The target is a bacterial CHY-type domain-containing protein.

Target sequence: MEKVYGFLVDNQGRCQHYHTDLDIIANRCQICNKLYSCFKCHDENELHSFEGFDFNSNKLSVMCCVCGQEFSYKIYSELTNCPSCKSAFNPRCKLHKNIYTKATN

Starting antibody Fv: VH: EVQLVESGGGLVQPGGSLRLSCAASGFTISNYGIHWVRQAPGKGLEWVASILLRGGVIYYADSVKGRFTISADTSKNTAYLQMNSLRAEDTAVYYCARLNKTLLGTWDYWGQGTLVTVSS VL: DIQMTQSPSSLSASVGDRVTITCRASQSIAIVLAWYQQKPGKAPKLLIYSASSLQSGVPSRFSGSRSGTDFTLTISSLQPEDFATYYCQQPAKLPQTFGQGTKVEIK

Modelled complex:
């Protein structure tokens, strides 16, 4: 399973900012190529702001921290749970689409 | 080289029990996941049970909850389905299938199946 | 539960025909859709995963496509060995569900 960065409170991607039972995903920054538990953890630990991939990119930019399954953000945005381990995602995390992805041009 | 071989099917009376085995070769069972799925004669496919995450997460279809138990023995590279309180509607060919995480949880390999007949 | 509505239930076609089978999911499953072929007395065999990706060893005459929650399996030129029943499956969300199957008979 790929390393997850941030101020983690467990081994399933929960951090000091977001730690409900459903907060199990990590997002990849395009600049540093690291998976972070949340954008706040990223911006507090890096010298650049979090930059996501284009929403329609097929890059693997989201990971389920329960089982290590990776997705493009577009695939993740259409799912309510991990297709591999069946763990439910936090539906409120998808409200951060504009933080974790960017529009093309 | 990937193979799944089911065994343990047979004829049993209603209320009886059977234990099915799914012997895996060509891969380590705990690194994937195993589903049991059944097909009644002349009918479609129905998911029954799953054992995931090195045996740490288990799911059952509502139709079998409380009656069936899925387990695995990693030393034998084998998954099991203990079927209790069997009913006529449990009559089916039972297959095991491998979950492949790199294929978004797709079931990429299936065993040949083992027939369970529940009849008086 | 996600219902997988598959059509047609059966069809008859000649060798060389183009065959199209459709499957509709009752809610979004992204591209998490598989197609299986099952011959009488045999286990299902994976043809297409992730809606449109061809499994290794499967002939290129098989293809899959997606439009929203509508999925299509196409056999571009039917061969005698393609007589079988075809199933779609969503392995995305519990309970994992299958379409009812499409029996393809060769004339």
């Amino acid at each position: 399973m790929e390393k997850v960065y941030g101020f983690l409170v467990d081994n399933q991607g929960r951090c000091q900012h977001y730690h409900t039972d459903l907060d199990i995903i990590a997002n990849r920054c395009q600049i540093c190529n690291k998976l972070y538990s949340c954008f706040k953890c990223h911006d507090e630990n890096e010298l650049h702001s979090f930059e996501g991939f284009d929403f329609n990119s097929n890059k693997l930019s989201v990971m389920c921290c329960v089982c290590g399954q990776e997705f493009s953000y577009k695939i993740y945005s259409e799912l309510t749970n991990c297709p591999s381990c069946k763990s439910a995602f936090n539906p409120r995390c998808k409200l951060h689409k504009n933080i974790y992805t960017k529009a093309t041009n | 080289e990937v193979q799944l071989v089911e065994s343990g099917g047979g004829l049993v009376q209603p209320g009886g029990s059977l234990r099915l085995s799914c012997a895996a070769s060509g891969f380590t069972i705990s690194n994937y996941g195993i589903h049991w799925v059944r097909q009644a004669p002349g009918k479609g496919l129905e998911w029954v049970a799953s054992i995931l995450l090195r045996g740490g997460v288990i799911y059952y279809a509502d139709s079998v909850k409380g009656r069936f138990t899925i387990s695995a023995d990693t030393s034998k590279n084998t998954a099991y389905l203990q079927m209790n309180s069997l009913r006529a509607e449990d009559t089916a060919v039972y297959y095991c299938a491998r979950l492949n995480k790199t294929l978004l949880g797709t079931w990429d390999y299936w065993g040949q199946g083992t027939l369970v007949t529940v009849s008086s | 539960d996600i219902q997988m509505t598959q059509s047609p239930s059966s069809l008859s076609a000649s060798v060389g025909d183009r065959v199209t089978i459709t499957c509709r999911a009752s809610q979004s499953i992204a591209i998490v859709l598989a197609w299986y072929q099952q011959k009488p007395g045999k286990a299902p065999k994976l043809l297409i995963y992730s809606a449109s990706s061809l499994q290794s060893g499967v002939p290129s005459r098989f293809s899959g496509s997606r439009s929203g929650t509508d999925f299509t399996l196409t056999i571009s030129s039917l061969q005698p060995e393609d007589f079988a029943t075809y199933y779609c499956q969503q392995p995305a969300k519990l309970p994992q569900t299958f379409g009812q199957g499409t029996k393809v008979e060769i004339k």

Every structure and binding outcome here is predicted by computation, and none has been measured.

The first mutant is H:L99→E/H:K101→P, and predicted binding is improved. (H: and L: mark the antibody's heavy and light chains, each numbered sequentially; target residues have no prefix.) Both changes lie in CDR-H3. H:L99 rests against S84, whereas the glutamate forms a salt bridge with K86. Proline at H:101 trades a backbone hydrogen bond to Q69 for one to S84, and H:L104 now bonds to Q69 and touches P83. Charge pairing and a stiffer loop could each help, but their effects cannot be separated here. This mutant becomes the parent sequence, the best design so far and the basis for further changes.

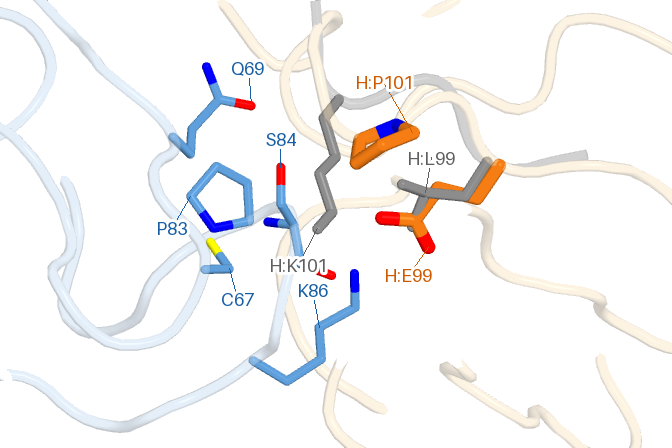
H:L99→E/H:K101→P near Q69, S84 and K86, with old side chains in gray, new ones in orange and target residues in blue. In every panel, a dashed line is a polar contact in that particular model; the text counts only contacts that most of the models share.

With H:G105→K, also in CDR-H3, the modelled interface deteriorates sharply. The glycine only grazes P83 and S84, and with lysine the antibody has no reliable placement on the target. A long side chain may not fit so close to this target loop, and its positive charge may be unwelcome near K86. Glycine stays.

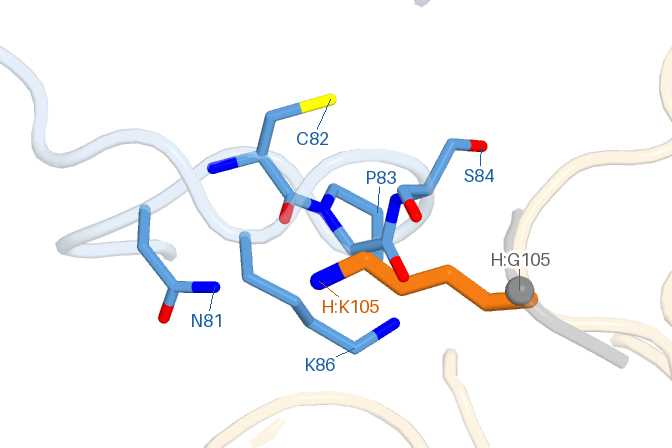
H:G105→K overlaid on the parent's pose, beside P83, S84 and K86.

H:E99→D leaves predicted binding essentially unchanged. Aspartate keeps the negative charge but is one carbon shorter, and the salt bridge to K86 disappears, as does the bond from H:L104 to Q69. Meanwhile L:K93 settles against N81 and L:Q96 against K86. Either these contacts compensate or the salt bridge is worth less than it appears. The parent sequence keeps its glutamate.

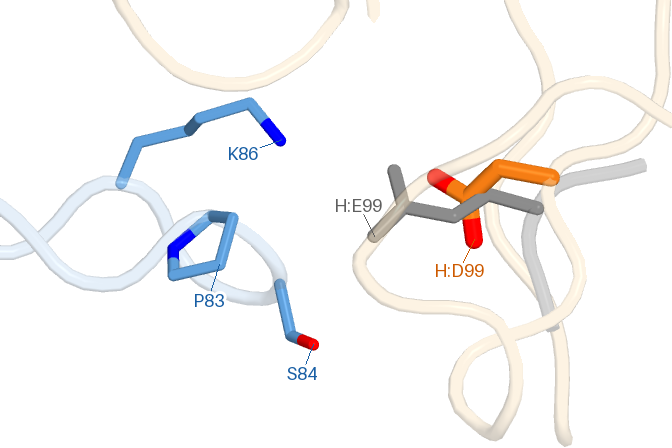
H:E99→D with P83, S84 and K86.

The CDR-L3 mutant L:A92→W/L:L94→D ranks far lower. In the parent sequence, the backbone of L:A92 hydrogen-bonds to N81 and L:L94 lies against K86; the mutant yields no dependable model of the complex. Tryptophan may crowd the target loop. Aspartate might seem a good partner for K86, but much of a lysine is hydrocarbon, which leucine covers better. Either change could be responsible, and neither is kept.

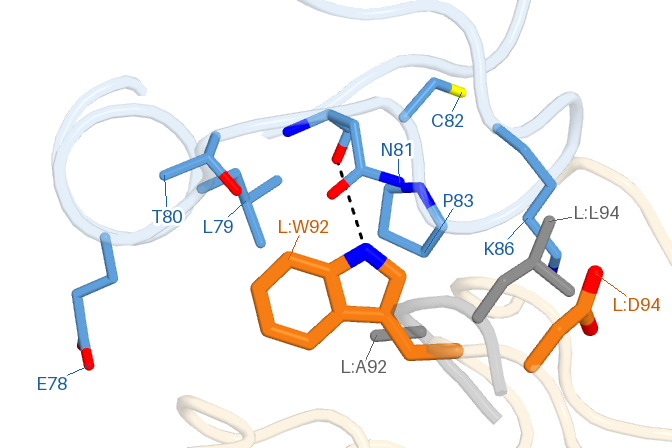
L:A92→W/L:L94→D along the target segment containing N81, P83 and K86.

Under H:E99→D/H:L104→V, the modelled interaction gets much weaker. The parent's H:L104 spans Q69 and F71, on a target strand, and also reaches P83. The mutant's position on the target is too uncertain to assign contacts. Since H:E99→D alone is neutral in this same parent sequence, suspicion falls on the valine, or on the combination. Valine is shorter and branches next to the backbone, so it may fail to reach this patch. Both changes are dropped.

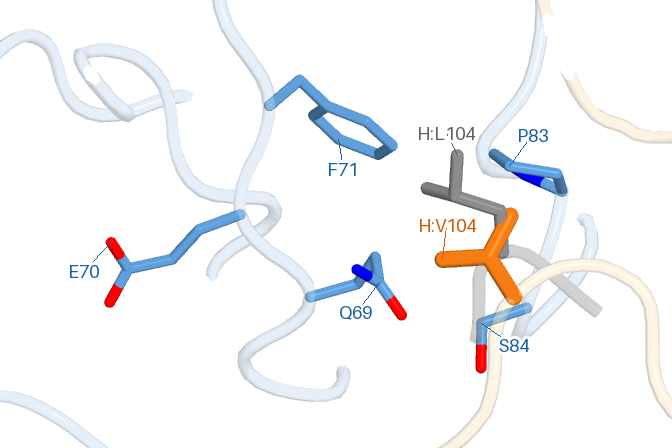
H:L104→V facing Q69, F71 and P83.

For L:S53→N/L:Q96→E, predicted binding is improved. L:53, in CDR-L2, makes no lasting contact as either residue. In CDR-L3, L:Q96 only brushes K86, while glutamate, nearly the same shape but charged, lies against it and forms a salt bridge. L:K93 also meets N81, although the backbone bonds from H:L104 to Q69 and from L:A92 to N81 are lost. The new charge pair is the likelier explanation, but it is not tested alone. Both changes enter the parent sequence.

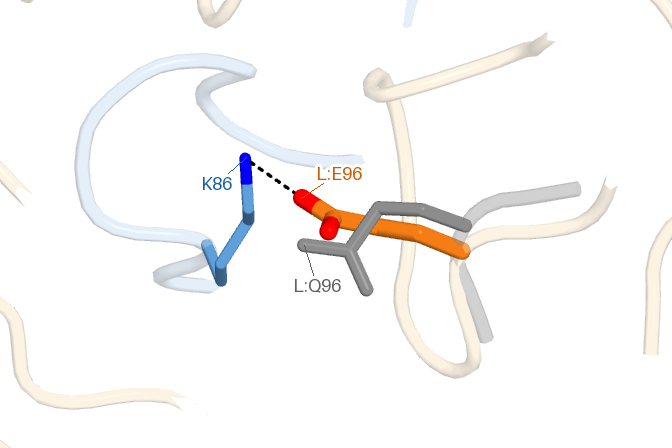
L:Q96→E beside K86.

L:A30→F/L:K93→S brings a large reduction in predicted binding. L:A30, in CDR-L1, nestles against I75, E78 and L79, where a target helix gives way to a loop, and L:K93 leans on N81. No convincing bound arrangement emerges for the mutant. Phenylalanine may be too large for a place that alanine already fills, and serine may be too short to cover N81. The parent sequence is retained.

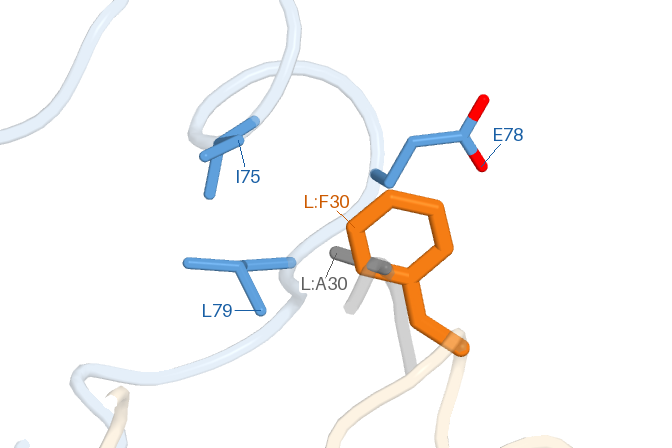
L:A30→F next to I75, E78 and L79.

The mutant L:V32→F/L:E96→D ranks much lower. L:V32, in CDR-L1, normally makes a nonpolar contact with the ring of P83, and L:E96 pairs with K86. With both replaced, the prediction cannot place the antibody with confidence. An aromatic ring could overfill the space beside P83, while the shorter acid could fall short of K86. The two effects cannot be told apart, and both changes are discarded.

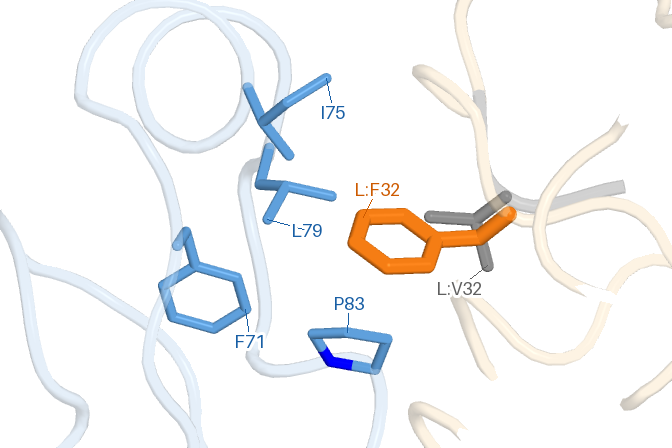
L:V32→F among F71, I75, L79 and P83.

With L:I29→Y, the modelled interface deteriorates severely. The isoleucine has only marginal contact with E78 and L79, yet the tyrosine mutant has no trustworthy bound structure, so direct contacts explain little. This CDR-L1 position commonly points inward and supports the loop. A larger, more polar residue may therefore displace the neighbours that do touch the target. Isoleucine stays.

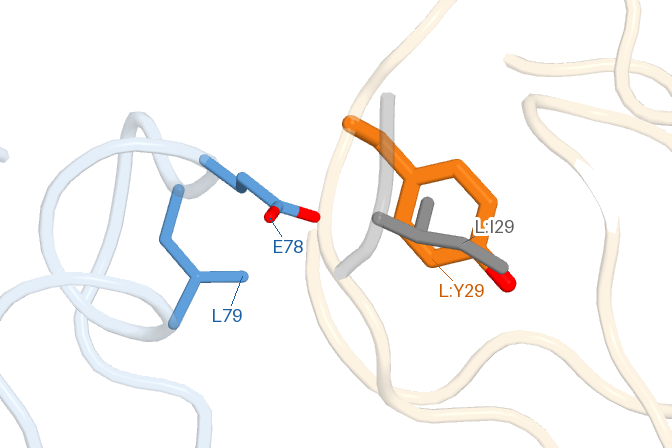
L:I29→Y superimposed on the parent's pose, near E78 and L79.

H:V57→L/H:E99→D makes the modelled interaction stronger. In CDR-H2, H:V57 has no consistent contact with the target, but the longer leucine reaches C85, whose sulfur-containing side chain suits a nonpolar partner. Aspartate at H:99 again gives up the salt bridge to K86, which still has L:E96 to pair with. Because H:E99→D is neutral in an earlier parent sequence, the leucine is the more probable source of the gain, though it is not tested separately. Both changes are carried forward.

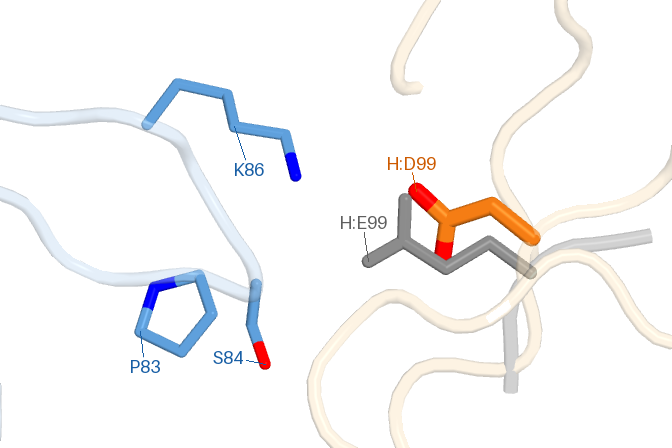
H:E99→D near P83, S84 and K86.

With H:G105→P, the modelled interface improves. Where glycine only skims the target, the proline ring sits against P83. L:A92 recovers its backbone hydrogen bond to N81 and L:K93 gains one to T80, although H:L104 lets go of Q69 and P83. The contrast with lysine at this position suggests room for a compact, uncharged side chain but not a long, charged one. Proline may also steady CDR-H3. This mutant becomes the parent sequence.

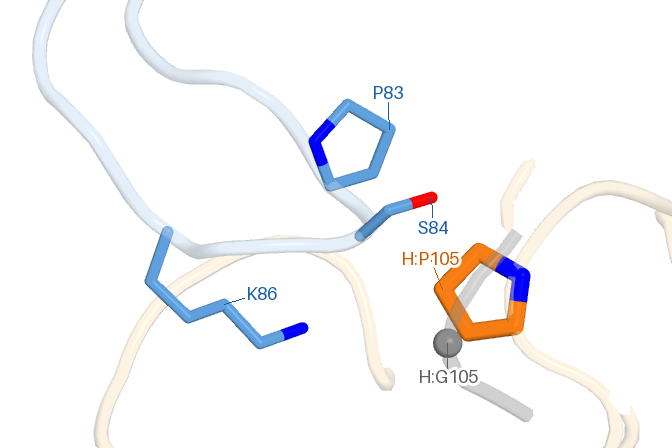
H:G105→P with P83, S84 and K86.

L:A30→V ranks far lower. Valine still touches E78 and L79 but loses I75, and nearby L:S28 loses its hydrogen bond to the backbone of E78. Closer contact between L:E96 and K86 does not make up the difference. The penalty is large for just two extra methyl groups, which suggests that CDR-L1 must approach the helix very closely and that even modest branching holds it off. Alanine is kept.

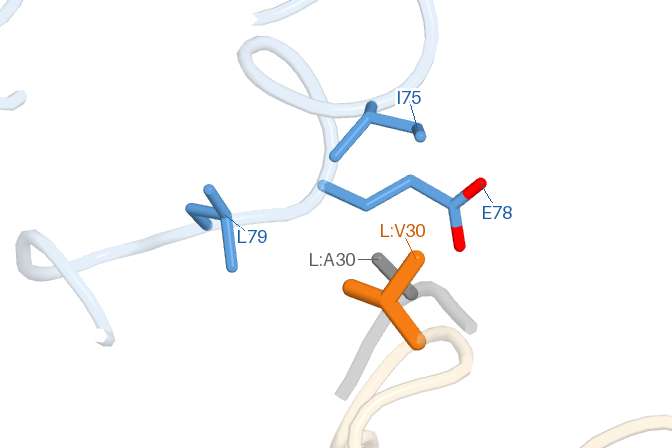
L:A30→V against I75, E78 and L79.

For L:A30→F/L:K93→Q, predicted binding is greatly reduced. The parent's L:K93 now hydrogen-bonds to T80 as well as lying along N81, and L:A30 fits against the helix; the mutant cannot be modelled reliably on the target. Glutamine retains more of lysine's length than serine does, yet the outcome is similar. Together with the valine result, this points toward bulk at L:30, without clearing the change at L:93. Neither is adopted.

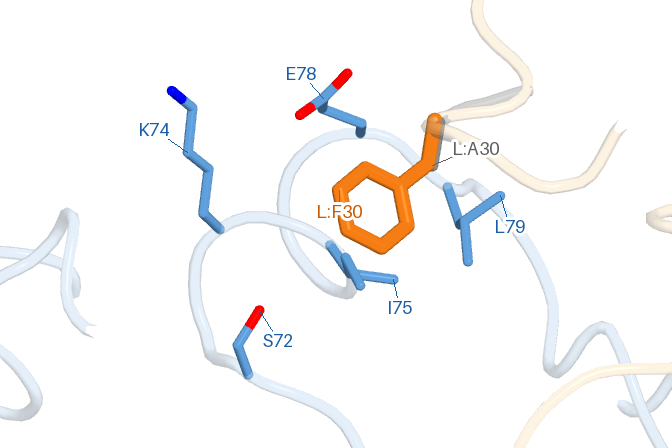
L:A30→F laid over the parent's pose, near I75, E78 and L79.

The single change L:A30→Y makes the modelled interaction much weaker. Tyrosine touches I75 and E78 but not L79, and the surrounding contacts rearrange. L:S28 loses its bond to E78, L:I31 leaves I75, and H:L104 shifts from F71 to P83 while H:L103 moves onto F71 and I75. The antibody appears to shift to accommodate the ring, at the expense of its original fit. Alanine again remains.

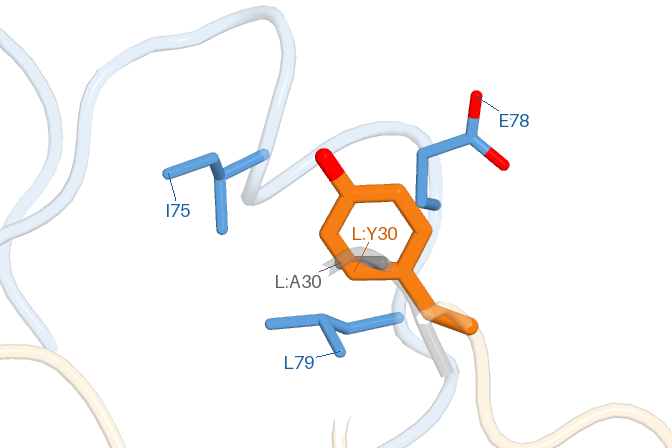
L:A30→Y with I75, E78 and L79.

With L:A92→W alone, the mutant ranks much lower. Alanine contributes a backbone hydrogen bond to N81, whereas tryptophan touches L79, N81 and P83 and forms hydrogen bonds with N81 and K86. H:L104 also regains P83. However, L:S28 loses E78, L:A30 loses L79, and L:K93 loses T80. A residue can thus gain contacts while the interface as a whole suffers, probably because its bulk pushes well-placed neighbours away. Tryptophan may also be enough to explain the earlier L:A92→W/L:L94→D result, leaving the aspartate's effect unknown. The parent sequence stands.

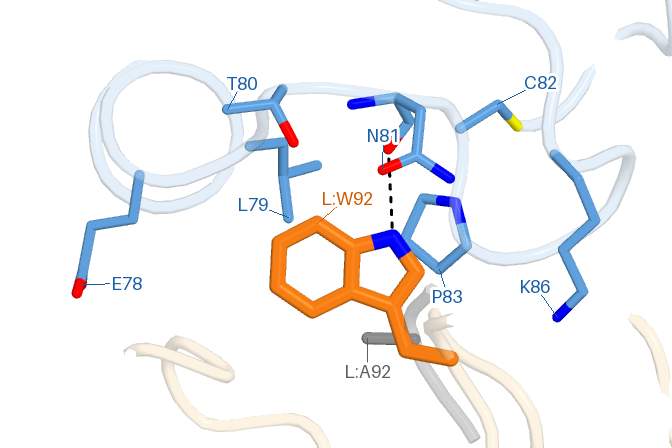
L:A92→W beside L79, N81, P83 and K86.

H:P101→I/H:P105→G reduces predicted binding. H:P101 by now hardly meets Q69, while isoleucine lies against C67, G68 and Q69 and makes a backbone hydrogen bond to Q69. Glycine at H:105 exchanges the P83 contact for a backbone bond to S84. H:L104 returns to Q69 and L:E96 draws closer to K86, but L:S28 loses E78 and L:K93 loses both T80 and N81. Undoing the favorable proline at H:105 could account for the decline, so the isoleucine cannot be judged on its own. Both prolines stay.

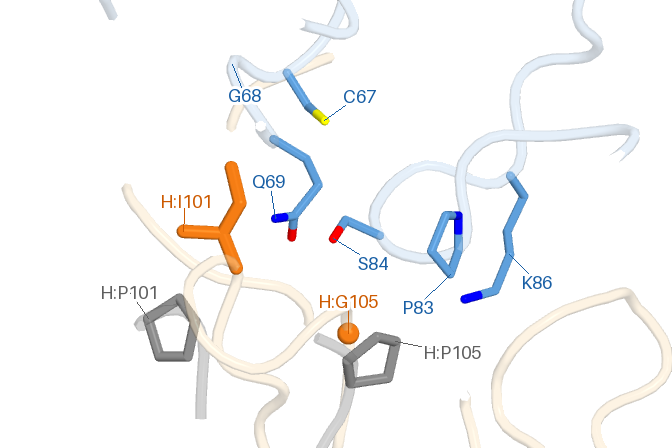
H:P101→I/H:P105→G near C67, G68, Q69, P83 and S84.

Under L:I31→L/L:K93→G, the modelled interface deteriorates. L:I31, in CDR-L1, makes a hydrophobic contact with I75, but leucine, the same size with different branching, only grazes E78. Glycine at L:93 loses the hydrogen bond to T80 and nearly all contact with N81, and H:L104 slips off F71. Both changes remove interactions, so either may contribute, and neither is kept.

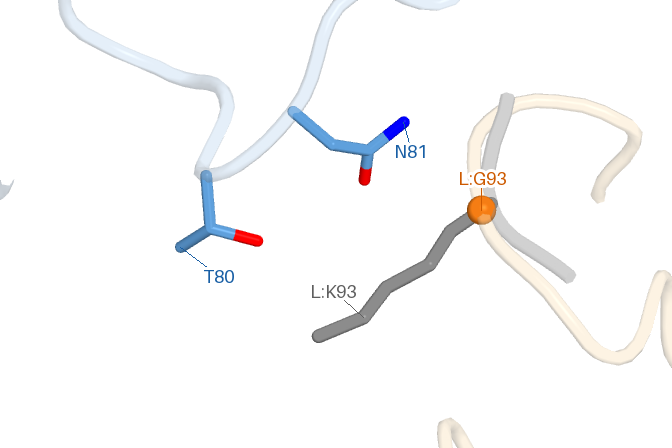
L:K93→G next to T80 and N81.

The best design overall is the parent sequence established by H:G105→P. Relative to the start it carries H:V57→L/H:L99→D/H:K101→P/H:G105→P/L:S53→N/L:Q96→E. Its predicted binding is greatly improved, and its interface is modelled with confidence.

Final sequence: VH: EVQLVESGGGLVQPGGSLRLSCAASGFTISNYGIHWVRQAPGKGLEWVASILLRGGLIYYADSVKGRFTISADTSKNTAYLQMNSLRAEDTAVYYCARDNPTLLPTWDYWGQGTLVTVSS VL: DIQMTQSPSSLSASVGDRVTITCRASQSIAIVLAWYQQKPGKAPKLLIYSASNLQSGVPSRFSGSRSGTDFTLTISSLQPEDFATYYCQQPAKLPETFGQGTKVEIK

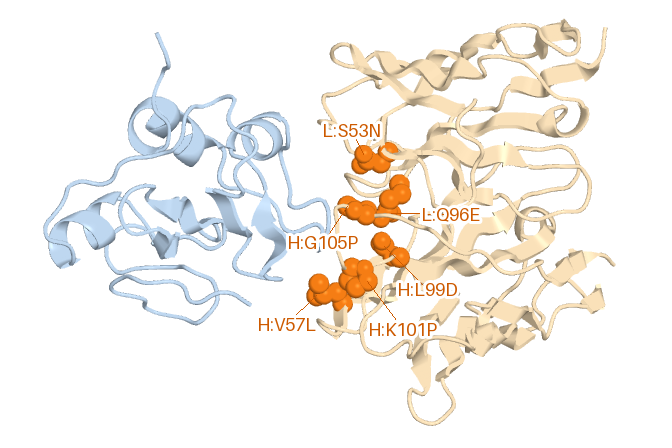
The whole final complex, with the target in pale blue, the antibody in pale orange and side chains that differ from the start as orange spheres.

The predictions favor a binder that closely follows the target loop from L79 to K86 while holding the adjoining helix. At K86 they favor a glutamate at L:96, with L:L94 and H:Y59 alongside the lysine and the backbone of L:P91 hydrogen-bonding to it. A further salt bridge from H:99 appears dispensable. Around C85 they favor leucines at H:52 and H:57, with H:Y59 bonding to the target backbone. P83 suits compact nonpolar partners, L:V32 and H:P105, and F71 suits a residue with the reach of H:L104. T80 and N81 are met by the long, polar L:K93 and the backbone of a small L:A92, although the lysine is never changed alone.

At the helix, the models favor alanine at L:30, with L:I31 against I75, L:S28 bonding to the backbone of E78, and the framework residue L:R66 pairing with its charge. The loss of the L:S28 bond recurs in several lower-ranking mutants, making it a useful warning sign.

What the predictions most consistently disfavor is added bulk where the fit is already close: valine or an aromatic at L:30, tyrosine at L:29, tryptophan at L:92 and lysine at H:105. Paired changes also advise caution about enlarging L:V32 or shortening H:L104 and L:E96. The favored designs add a modest contact or a well-placed charge while leaving the overall fit intact.